The surface this binder set out to cover ran across several strands of a lipocalin-like domain protein from Rhodanobacteraceae and onto a neighboring proline-rich loop. The binder was a helical minibinder of 70 residues.

The target had this sequence: MKSAKTFLFALLTLLPIHAVTASEPDKMNTVAAIEGTWTLAFADVKHPDGTRTHDYGDAPKGRLQIDHAGHYSLFVLDNSRPRFAANDKKAGTPGEFRAATLGASAHFGTVDIDPVKGTLTFRIEGATYPNWEGATQVRSYVLSGDVLSYEVPPRPNGDIPMTGWKKLRVD

And the starting design had this one: MNMFDKIDKYFTESDRDKFRKEYEEIMEKYAAAGKLVSNEFLKDMMDLIRKYFPFLNDDDVFAVYSYLFP

Every structure and binding effect you will meet here, however plausible, was computed and never measured. Each step altered the working design, meaning the best one up to that point.

We begin with R20→A, in the binder's second helix, where the arginine had no lasting contact with the target. This substitution was likely a setback, and the starting design stayed. The variant could not be placed reliably on the target, so the contacts offered no explanation.

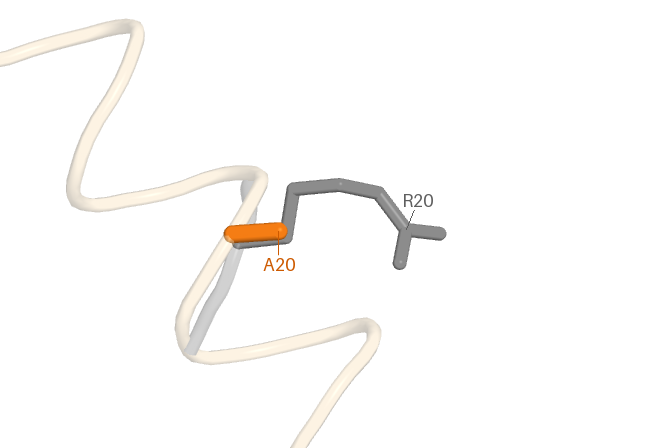
R20→A is overlaid on the earlier pose, with the old side chain gray, the new one orange, and no target residue near enough to appear in blue. In every panel, a dashed line is a polar contact in that particular model; only those that persist from model to model count as bonds in the text.

Next came P70→H, at the binder's C-terminus. The proline lay against target W132, T136 and Q137, and its backbone hydrogen-bonded to R139. The predicted direction for binding: steeply downward. Proline was kept. No dependable bound arrangement emerged for histidine, perhaps because this spot suited a compact ring that also restrained the backbone.

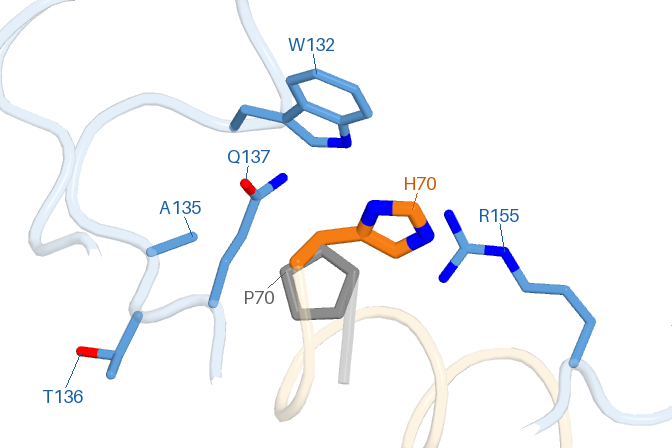
P70→H is overlaid on the earlier pose beside target W132, T136 and Q137.

F62→E replaced a fourth-helix phenylalanine that rested on target P156. It was expected to improve binding greatly, and it entered the working design. The glutamate still touched P156, but the whole binder shifted. Binder F4, F11 and F19 now met A4, F7 and L11 of the target's N-terminal helix, while binder M27, M46 and P70 let go of target V138, P156 and Q137, respectively. The gain plausibly came from that new hydrophobic patch more than from any bond made by the glutamate.

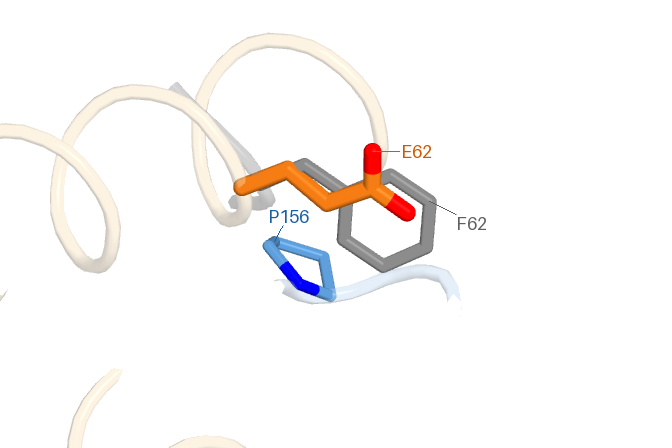
F62→E is shown at target P156, with the old binder overlaid on the new pose.

The following step paired R20→A with F69→I. In the shifted pose, binder R20 touched target L14, and binder F69 sat on target P153. With both substitutions, the working design was predicted to be outperformed, so both were carried forward. Isoleucine kept the P153 contact, and alanine just grazed target L11. Binder R16 gained a hydrogen bond to the backbone of target K2, and binder P70 reached target L12 and Q137. Smaller side chains may have let the partners settle together, but neither substitution could take the credit. Remember that R20→A alone had fared worse in the starting design.

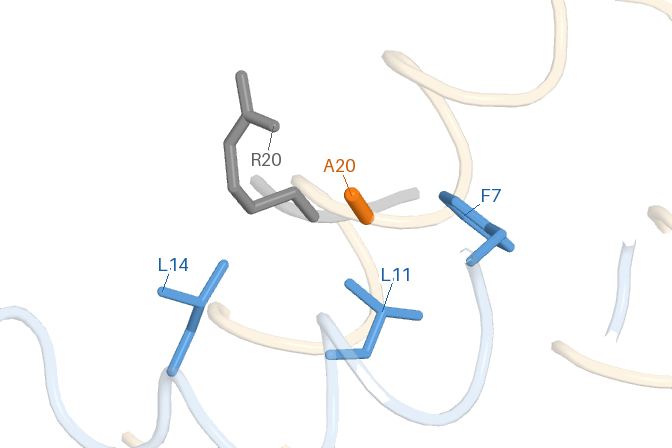
R20→A is shown with target F7, L11 and L14.

L36→F enlarged a binder loop residue that leaned on target V138. Introducing it decreased the modelled affinity, and leucine stayed. The ring touched both V138 and T119 of the target, but the salt bridge from binder E28 to target K117 disappeared. The extra packing apparently did not repay that loss.

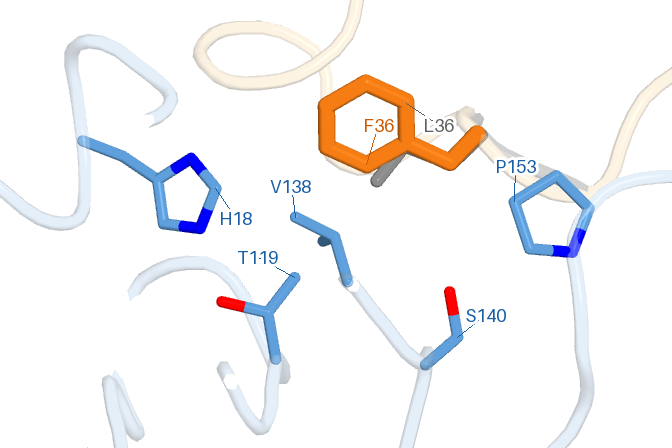
L36→F is shown among target T119, V138, S140 and P153.

E28→L changed that same second-helix glutamate, the partner of target K117. What happened to predicted binding was that it went down, so the glutamate remained. Leucine found target P16 but had no charge to offer the lysine. Two different substitutions had now lost this salt bridge and fared worse, which suggested that it was worth having.

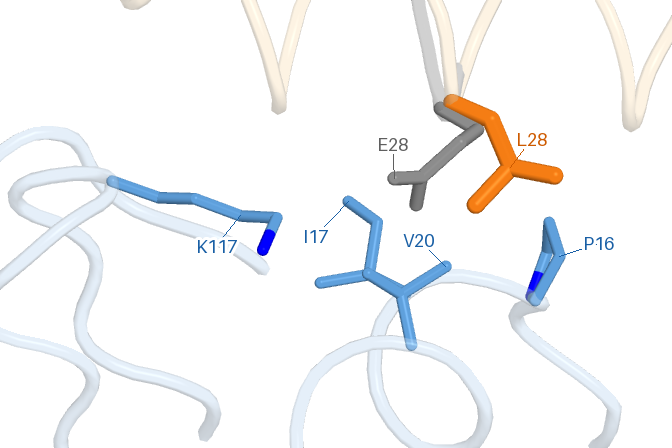
E28→L is shown with target P16, I17, V20 and K117.

Then V37→W and Y65→I came together. Binder V37, in a loop, nestled against target E151 and I160. Binder Y65, in the fourth helix, lay along target P154, R155 and P156 and hydrogen-bonded to the P154 backbone. The pair was likely a major setback and was dropped. The variant's position on the target was uncertain. Tryptophan may have crowded the valine's site, and isoleucine had no hydroxyl for the hydrogen bond, but the two effects could not be separated.

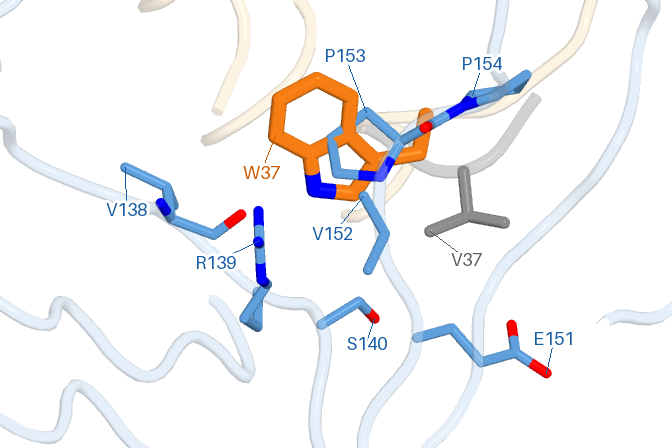
V37→W is overlaid on the earlier pose near target V138, S140, E151 and P153.

F11→A removed a binder loop ring that touched target F7. The computed direction for binding: upward. This became the working design. Alanine only brushed target M1, and binder Y23 left target L15, but binder M3, D8 and Y67 gained contacts with target L8, A4 and L12, respectively. Giving up one bulky contact may have let the target's helix fit better along its length.

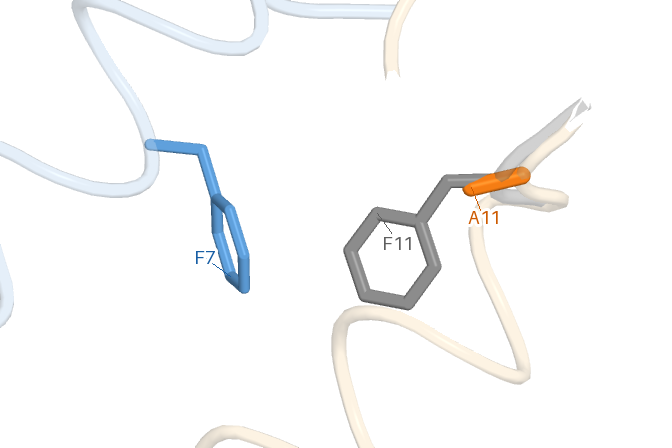
F11→A is shown beside target F7.

S38→L altered a binder loop serine that only skimmed target P154. It was expected to weaken binding sharply and was not kept. Leucine made no more of P154 than serine had, and binder A33 even gained a backbone hydrogen bond with target K117, so the contacts did not explain the result. A small polar residue may simply have suited the loop's shape.

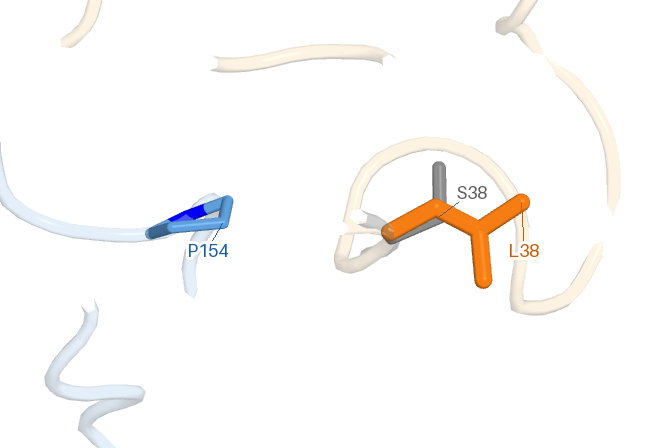
S38→L is shown next to target P154.

With L42→Y we reach the binder's third helix, where leucine spanned target P154 and P156. Had this substitution gone ahead, it would have displaced a design predicted to bind far better, so leucine stayed. Tyrosine held only P156, and binder Y67 and P70 lost target L12 and Q137. The flat ring probably fitted the two prolines less well than a branched side chain did.

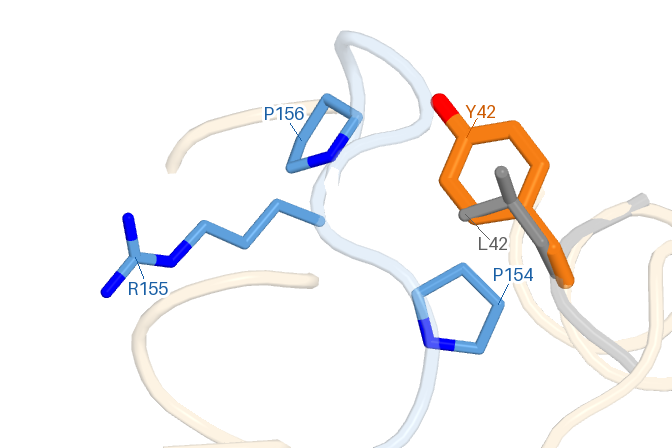
L42→Y is shown against target P154, R155 and P156.

Another step combined L42→E, at that same proline contact, with Y67→F, where the binder's fourth-helix tyrosine touched target L8, F9 and L12. Introducing the pair greatly decreased the predicted affinity, and neither was retained. No trustworthy complex emerged. A charge against the prolines was one suspect, although this step could not distinguish it from the missing hydroxyl.

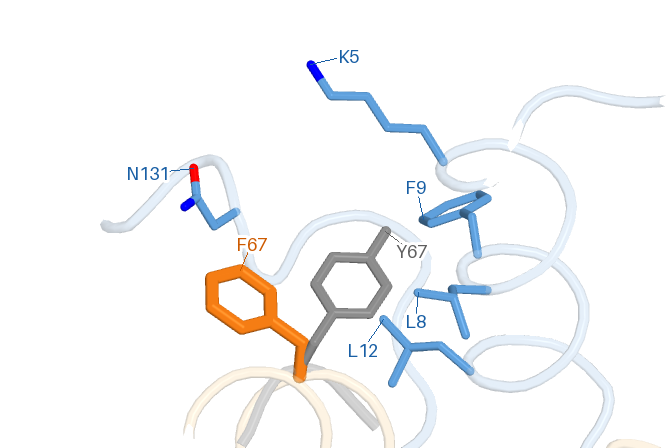
Y67→F is overlaid on the earlier pose among target L8, F9 and L12.

F19→Y and A32→G both fell in the binder's second helix. The phenylalanine rested on target F7 and L11, while the alanine scarcely reached target K117. What happened to computed binding was that it fell a long way, and the working design stood. Tyrosine kept F7 but traded L11 for target L8, hydrogen-bonding to its backbone, and glycine stayed at the fringe of K117. Binder I7, A11 and R16 gained contacts on the target's helix, but binder M3, L42 and Y67 lost target L8, P154 and L12. The hydroxyl may have disturbed the hydrophobic fit, or glycine may have loosened the binder's helix.

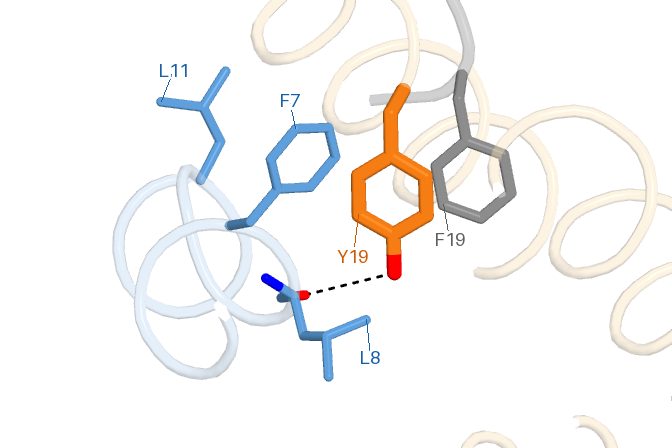
F19→Y is shown with target F7, L8 and L11.

Y65→W returned to the binder tyrosine that lay along target P154, R155 and P156. This was likely a large setback, and tyrosine was retained. Tryptophan preserved the hydrogen bond to the P154 backbone but packed against P156 alone. Binder P70 gained target W132, while binder Y67 lost target L12. The hydrogen bond by itself seemed insufficient without the tyrosine's close fit along the loop.

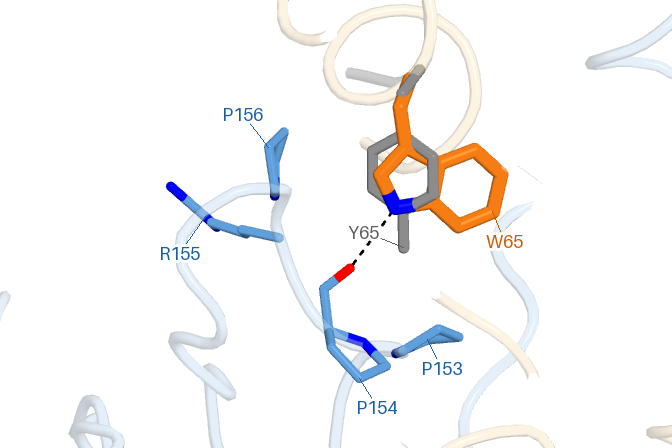
Y65→W is shown along target P153, P154, R155 and P156.

M3→Y was then tried with L42→E. The binder's first-helix methionine touched target L8, and the leucine bridged target P154 and P156. The predicted direction for binding: far downward. Both were left behind. The variant had no well-defined placement, and the tyrosine's share of the blame was unknown.

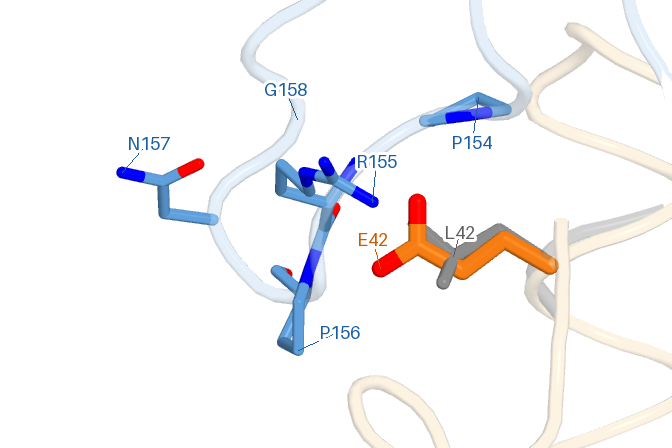
L42→E, from the pair with M3→Y, is overlaid on the earlier pose near target P154, R155 and P156.

L42→E also came on its own, again replacing the binder leucine over target P154 and P156. It was expected to weaken binding severely and was discarded. Once more the binder could not be placed with confidence. Glutamate alone could therefore account for both paired results, probably because burying a carboxylate against nonpolar rings would strip away its water without supplying a partner.

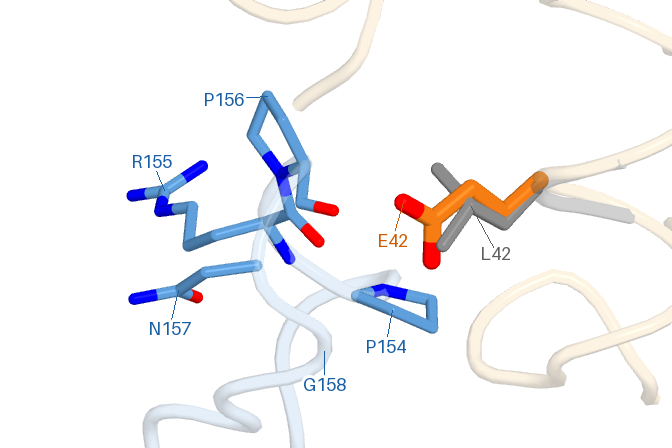
L42→E alone is overlaid on the earlier pose beside target P154 through G158.

I7→L and A11→R changed a first-helix isoleucine touching target A4 and a loop alanine brushing target M1. Had they gone ahead, the unchanged working design would still have been the better predicted binder, so it stayed. Leucine moved onto target F7, and arginine hardly met target A10. Binder Y23 and M27 regained target L15 and V138, but binder M3, D8 and R16 lost contacts with target L8, A4 and K2. A preference for a small residue at binder position 11 would fit both the phenylalanine and the arginine results, though I7→L may have contributed.

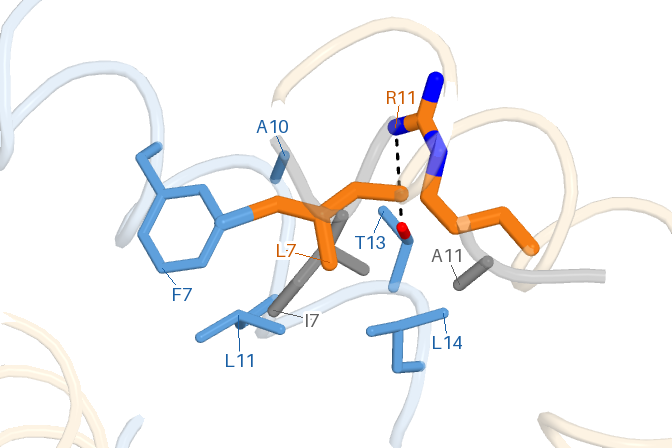
I7→L and A11→R are shown near target F7, A10 and L11, with the old binder overlaid on the new pose.

The best design overall thus carried F11→A, R20→A, F62→E and F69→I. It was predicted to bind far better than the start, with a confidently modelled interface.

Its sequence was: MNMFDKIDKYATESDRDKFAKEYEEIMEKYAAAGKLVSNEFLKDMMDLIRKYFPFLNDDDVEAVYSYLIP

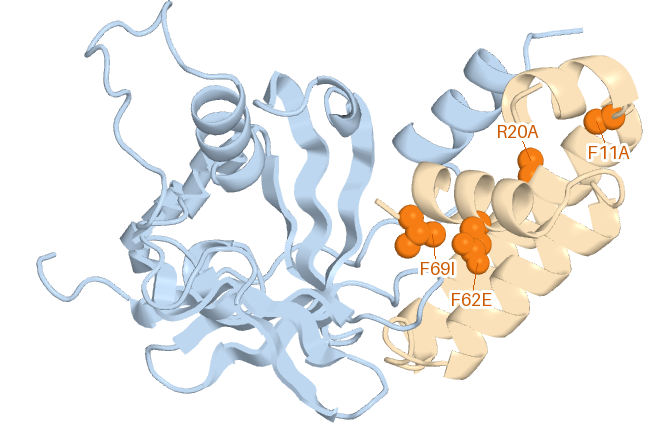
The whole final complex is shown with the target pale blue, the binder pale orange, and the side chains that differ from the start as orange spheres.

So what did this target want from a binder? At the target's proline-rich loop, the predictions favored closely fitted, largely nonpolar side chains, above all binder L42 and Y65, the latter adding a hydrogen bond, with binder F41 and I69 on target P153. Binder position 62 was the exception, doing far better as glutamate than as phenylalanine. Over the strands, they favored keeping binder L36, V37 and P70 compact, with an acidic E28 nearby to pair with target K117.

Along the target's N-terminal helix, the favored design offered a hydrophobic face, including binder M3, F4, F19, Y67 and L68, with a small residue at position 11. The predictions argued against glutamate or tyrosine at binder position 42, against extra bulk at 36, 38, 65 and 70, and against trading the salt bridge for a little more packing.